# Nanobody design against a DUF5615 domain-containing protein

The target is a DUF5615 domain-containing protein from the Terrabacteria group.

Target sequence: MTRDNHEFTALYIKLYFDEDVSRKIMVNLRNRGYNVLHACEAEMLEKEDHEQLEFAIGQGRTVVTHNRDDFKELHKQYLDSERGHYGIIIAKRRRDNEIVIAKLLDLLNKVTASEIKSQLRYL

Starting nanobody, numbered sequentially rather than by an antibody scheme: EVQLVESGGGLVQAGGSLRLSCAASGFIVSSSQMGWYRQAPGKQRVVVASILGEGNTAYPDSVKGRFTISRDNAKNTVYLQMNSLKPEDTAVYYCAKETYGPDSLHHWGQGTQVTVSS

Co-folded model of the target and the binder:
Amino acid sequence: MTRDNHEFTALYIKLYFDEDVSRKIMVNLRNRGYNVLHACEAEMLEKEDHEQLEFAIGQGRTVVTHNRDDFKELHKQYLDSERGHYGIIIAKRRRDNEIVIAKLLDLLNKVTASEIKSQLRYL
Amino acid sequence: EVQLVESGGGLVQAGGSLRLSCAASGFIVSSSQMGWYRQAPGKQRVVVASILGEGNTAYPDSVKGRFTISRDNAKNTVYLQMNSLKPEDTAVYYCAKETYGPDSLHHWGQGTQVTVSS
């Protein structure tokens, strides 16, 4: 391991799951080769939503969350202050993890890291 | 211990082809996102090809149609086939394994020089 630069031009989205997104979804995507970090792995479980977004920004990661209202408001605040982020994905909470996994996989195979930058997407 | 060893670089005329190899040890290539990156003198290291564990590939527009990433899971090796090479492709080429964690460190090889003469 010789160098770390999270500002490399990555082609595929790197994900950051906040605490309310299932670890089982994270494990499934990681087993498929996707780059996913979960808040529990980053010691961020009790941090507020703005801290979660700032952490994801520092990692060059797209946030995945079920918390629609708070992250919609954060996205608006960031746009209004001309601050960037690496994307926010609001996933509808679903009983069946397979539905969320399928929707994430579809997005990850169609949308690049540069295309989701500073965007808000719904699944 | 994760190790990545690149080979196959060299001097080639514009319009020519090269095939780079990345021998991996300490992990299973097919269970990771792997990539080829390049760094020209004085420039940032940038991605030129990615392959997921499921085999999906992606390329930036500057090399799309000319470069192909592939792997041989039995040999735990990743390849970069580079065709229609241009002088602007001149760089050190690195193989990388994506790491998961707060520090998001890539594992890098030592690189292999590719020089394309006009």

Every structure and change in binding described here is computed, not measured.

## CDR2 and the target surface around Y12

Step 1 mutates the binder's A to K at position 58 and L to Y at 105. The predicted binding call is a gain. In CDR2, K58 rests against target L11 and Y12 as alanine does, and trades a backbone hydrogen bond to Y12 for a bond to the target's N109 backbone. In CDR3, position 105 loses contact with target M1. Lysine's reach is the likelier benefit, though neither mutation is tested alone. This design becomes the template, the base for further mutations.

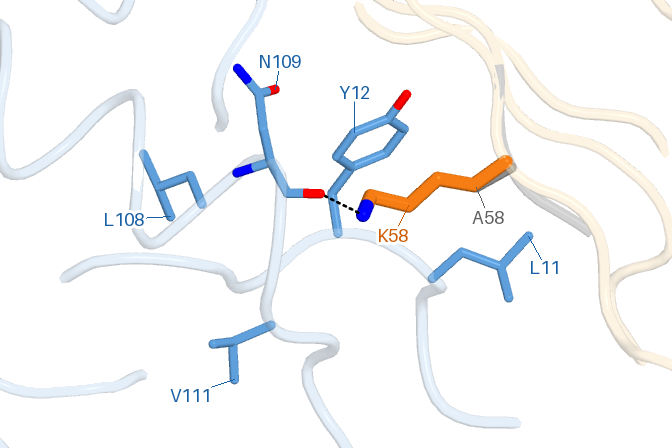
A to K at position 58 beside target L11, Y12 and N109, with the old side chain gray, the new one orange and target residues blue. The close-ups each come from a single predicted structure, whose polar contacts are dashed; some don't hold up in repeat predictions, and the text doesn't count them.

Step 2 mutates G to D at position 53, E to V at 54, N to V at 56 and K to Y at 58. With these in place, predicted binding is far weaker than for the template. No reliable pose emerges, so the cause is uncertain. The mutations remove side chains that bond to target R32, Y12 and N109, which may leave CDR2 poorly anchored.

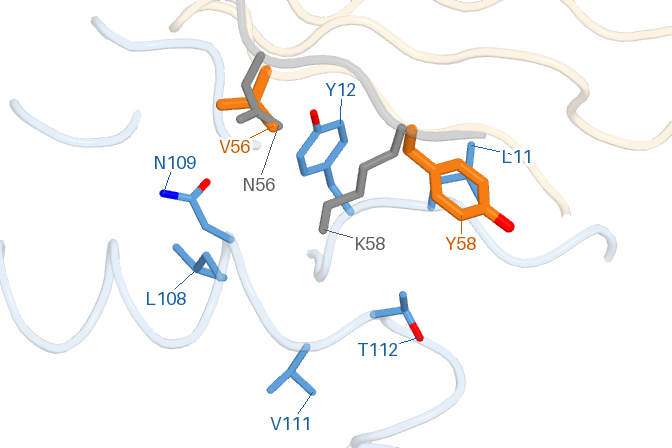
K to Y at position 58 and N to V at 56, overlaid on the template's pose near target L11, Y12 and N109.

Step 3 mutates Q to R at position 33, E to L at 54, K to A at 58 and Y to L at 105. When these are modeled, the complex is greatly destabilized. Again the binder cannot be placed with confidence. Undoing step 1 while removing the acid that pairs with target R32 is a plausible cause. The template stays.

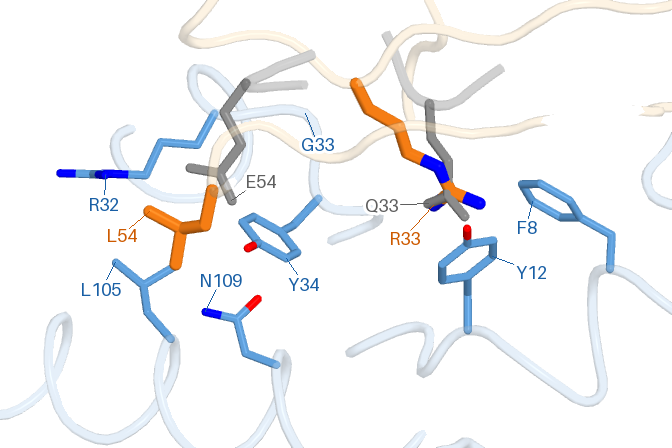
Q to R at position 33 and E to L at 54, with target Y12, R32 and Y34.

## CDR3 and its neighboring loops

Step 4 mutates Q to P at position 33, P to I at 102 and D to N at 103. The computed call is a gain in binding. Binder I102 keeps proline's contact with target L37 and extends to A42, suggesting that a branched hydrophobic side chain suits this patch. Position 102 loses its backbone bond to target Q59, but N103 bonds there through both backbone and side chain, where aspartate only grazes. Binder P33 gives up contact with target Y12, while K58 gains bonds to the backbones of target L108 and V111. All three mutations enter the template.

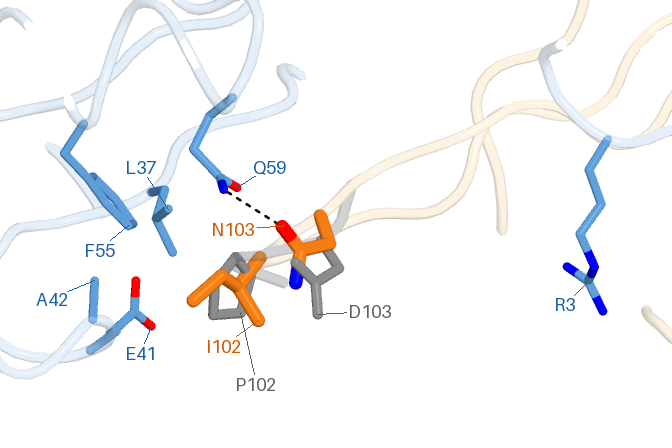
P to I at position 102 and D to N at 103, with target L37, A42 and Q59.

Step 5 mutates E to D at position 54, N to W at 56, N to E at 103 and Y to R at 105. With these in place, binding is expected to be weaker than for the template. Position 54 shifts from target R32 to Y34, and position 56 from target Y12 to N109. Binder T57 also loses its bond to Y12, while E103 and R105 let go of target Q59 and R3. The new contacts apparently fail to repay these losses.

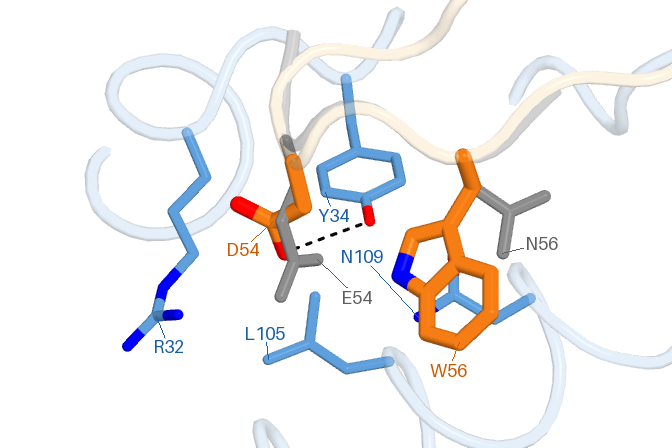
E to D at position 54 and N to W at 56 near target R32, Y34 and N109, with the old binder overlaid on the new pose.

Step 6 mutates S to D at position 104 and H to Y at 106. When the pair is modeled, the complex is destabilized. Binder S104 hydrogen-bonds to target N35, whereas D104 finds no stable partner. Binder H106 bonds to target D4 and lies against F8, whereas Y106 only brushes target T9 and A10. Binder N103 also loses its bonds to target Q59, suggesting a looser CDR3.

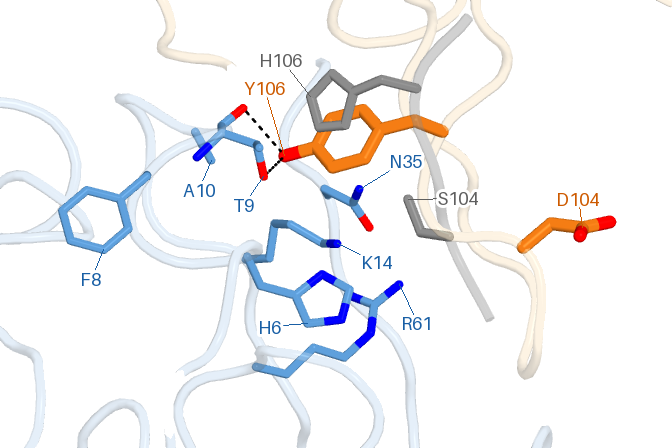
H to Y at position 106 and S to D at 104, with target F8, K14, N35 and R61.

Step 7 mutates S to D at position 104 and Y to L at 105. The predicted call is a large loss. Here D104 forms salt bridges with target K14 and R61, but binder L105 lacks tyrosine's contact with target R3. Binder Y100 and G101 also lose hydrogen bonds to target G33 and R61. Charge pairing seems insufficient when the surrounding loop loses its hold. The step 4 template stays.

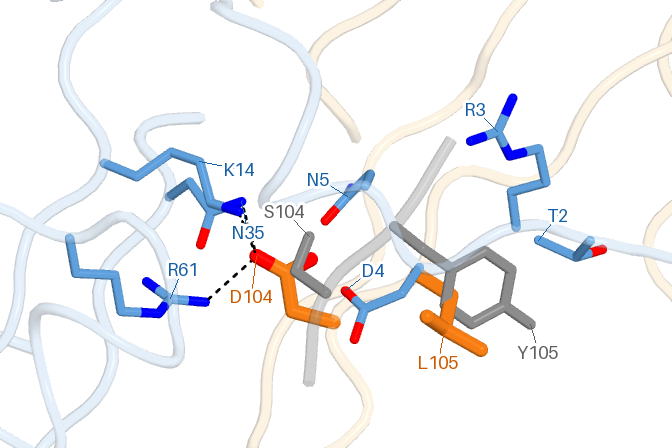
S to D at position 104 and Y to L at 105, with target R3, K14 and R61.

## Target L11, Y12 and the segment around N109

Step 8 mutates N to Y at position 56, K to M at 58, I to N at 102 and N to Q at 103. With these in place, modeled binding is weaker than for the template. Binder M58 still covers target L11 and Y12 but has no amine to bond to the target backbone. Binder Y56 leaves target Y12 for N109, N102 abandons the target's L37 and A42 patch, and Q103 scarcely reaches target Q59. Any of these could contribute.

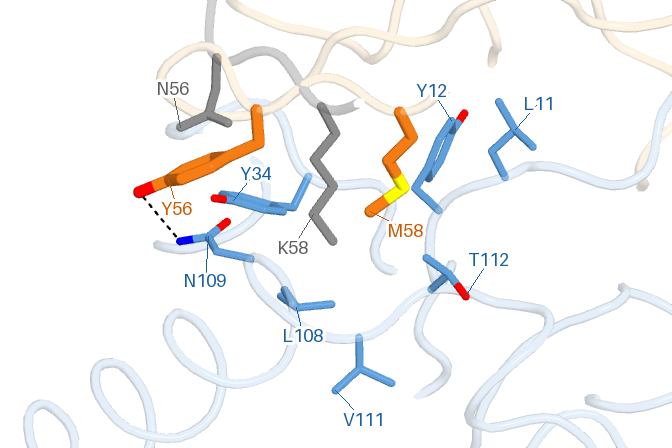
K to M at position 58 and N to Y at 56, with target L11, Y12, N109 and T112.

Step 9 mutates S to G at position 50 and N to I at 56. In the model, the complex is strongly destabilized. Both new residues make backbone bonds to target Y12, but glycine loses serine's packing against target L11 and Y12, and isoleucine cannot supply asparagine's side-chain hydrogen bond. Binder T57 loses its backbone bond too. Small polar side chains may help seat CDR2 here.

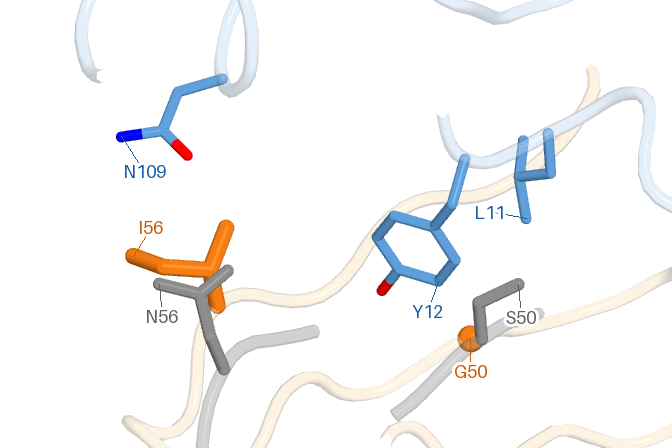
N to I at position 56 and S to G at 50, with target L11, Y12 and N109.

Step 10 mutates K to A at position 58 and N to D at 103. The computed binding call is a large loss. Alanine still touches target L11 and Y12 but cannot bond to the L108 and V111 backbones. Binder D103 gives up the bonds to target Q59, so the cost may come from either loop.

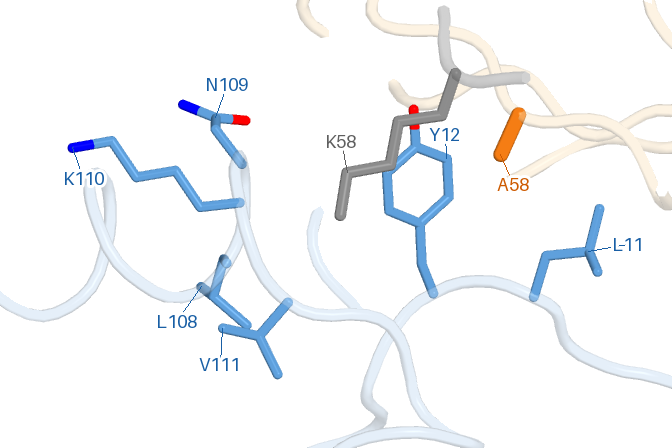
K to A at position 58, with target L11, Y12, L108 and V111.

Step 11 mutates E to F at position 54 and K to A at 58. With both in place, predicted binding is far weaker than for the template. Binder F54 stays against target R32, though without a complementary charge, and A58 again loses the bonds to the target backbone. The shared loss in steps 10 and 11 points toward lysine, whose amine suits the exposed carbonyls at a helix end. The template is still that of step 4.

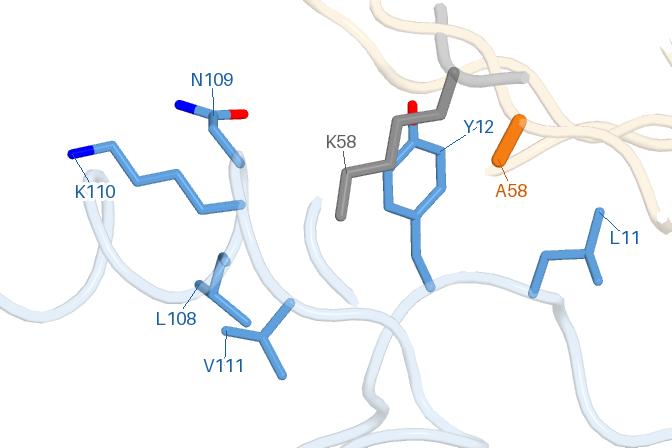
K to A at position 58, beside target L108, N109, K110 and V111.

## CDR3 at target F8, K14 and R61

Step 12 mutates G to D at position 53, T to N at 99, S to D at 104 and H to Y at 106. When these are modeled, the complex is stabilized. Binder D104 keeps serine's bond to target N35 and adds salt bridges to K14 and R61. Binder Y106 holds target F8 but releases D4. Binder D53 settles against target R32 and G33, where glycine makes little contact, and position 99 loses its backbone bond to target N35.

The mutations at 104 and 106 are the same pair that loses in step 6, so the difference lies with D53, N99 or both, perhaps through how the loops sit. All four enter the template.

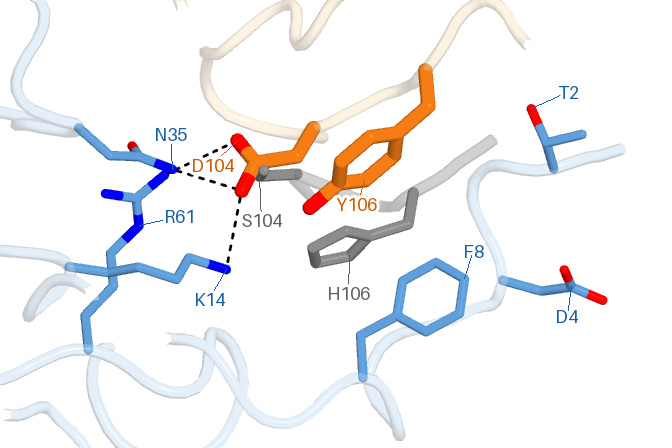
S to D at position 104 and H to Y at 106, with target D4, F8, K14, N35 and R61.

Step 13 mutates Y to S at position 59, D to N at 104 and Y to W at 106. The predicted call is a loss. Neutral N104 retains the bond to target N35 but forfeits the salt bridges. Binder W106 keeps target F8 and adds E7, while position 59 only skims target L11 either way. The missing charge is the likeliest explanation.

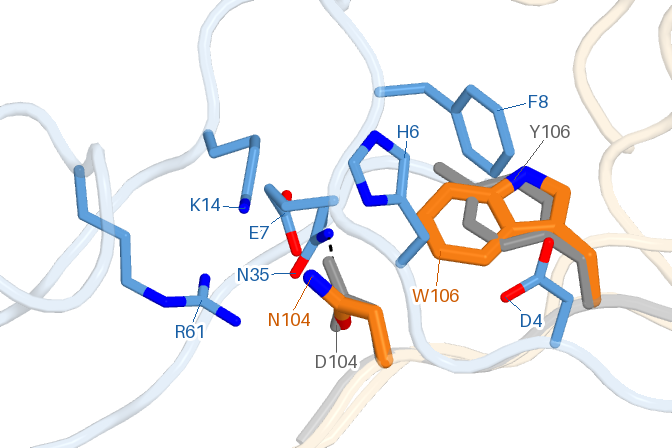
D to N at position 104 and Y to W at 106, with target E7, F8, K14 and R61.

Step 14 mutates K to A at position 58 and D to S at 104. With these in place, binding is computed to be much weaker than for the template. Binder A58 loses the hydrogen bonds to target Y12, L108 and N109, and S104 loses the salt bridges. Binder N56 also stops bonding to target Y12, so both CDR2 and CDR3 appear to loosen.

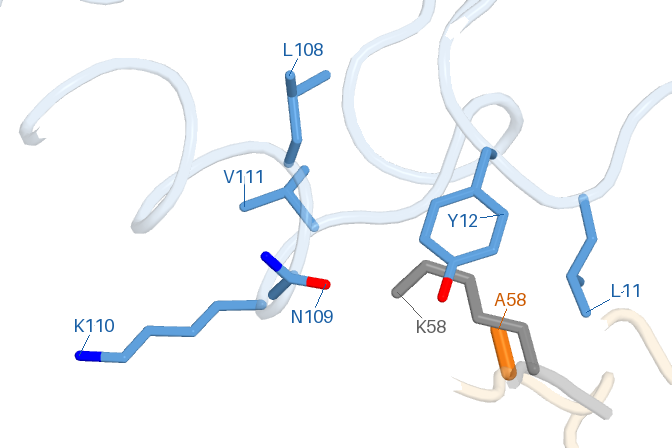
K to A at position 58, with target L11, Y12, L108 and N109.

Step 15 mutates D to T at position 104, Y to K at 105 and Y to F at 106. When these are modeled, the complex is severely destabilized. Binder T104 touches target Q59 instead of pairing with K14 and R61. Binder K105 leaves target R3, possibly through charge repulsion, and E54 loses its salt bridge to target R32. Because F106 keeps the contact with target F8, the other two mutations seem more responsible.

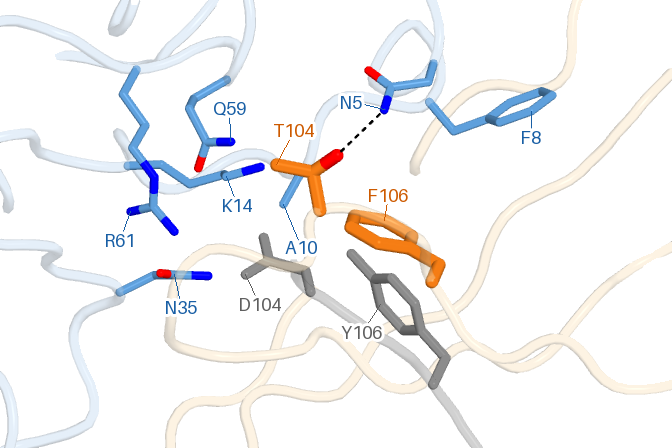
D to T at position 104 and Y to F at 106, with target F8, K14, Q59 and R61.

## The whole interface

The best design is the step 12 template, predicted to bind far better than the starting nanobody. Its new residues are P33, D53, K58, N99, I102, N103, D104, Y105 and Y106.

Final sequence: EVQLVESGGGLVQAGGSLRLSCAASGFIVSSSPMGWYRQAPGKQRVVVASILDEGNTKYPDSVKGRFTISRDNAKNTVYLQMNSLKPEDTAVYYCAKENYGINDYYHWGQGTQVTVSS

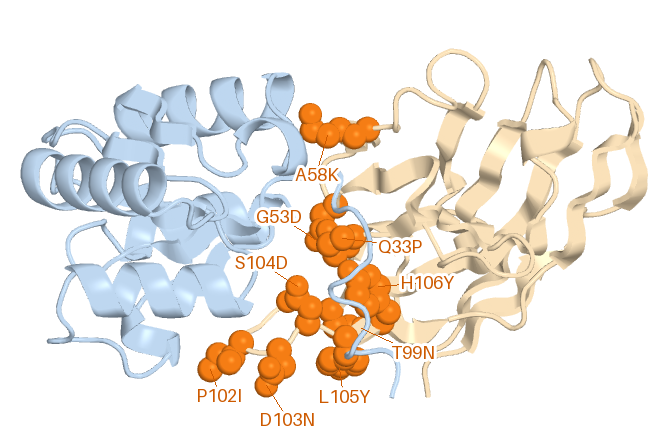
The final complex, with the target pale blue, the binder pale orange and side chains that differ from the start as orange spheres.

Every step combines mutations, so preferences at single positions are inferences. In CDR2, the predictions favor lysine at 58, long enough to cross target L11 and Y12 and donate hydrogen bonds to the backbone near L108. They also favor a small amide at 56 to bond with target Y12, and glutamate at 54 beside target R32.

In CDR3, they favor a hydrophobic side chain at 102 against target L37 and A42, asparagine at 103, and tyrosines at 105 and 106 against target R3 and F8. Aspartate at 104 suits target K14 and R61, but features in a gain only alongside binder D53, N99 and Y106. Unchanged binder Y100 covers target Y34 and N35, while framework Y37, R45 and W108 surround target F8.

The predictions disfavor designs that shorten binder K58, put hydrophobic or bulky residues at 56, replace E54 or Y105, or neutralize D104 once its salt bridges are established.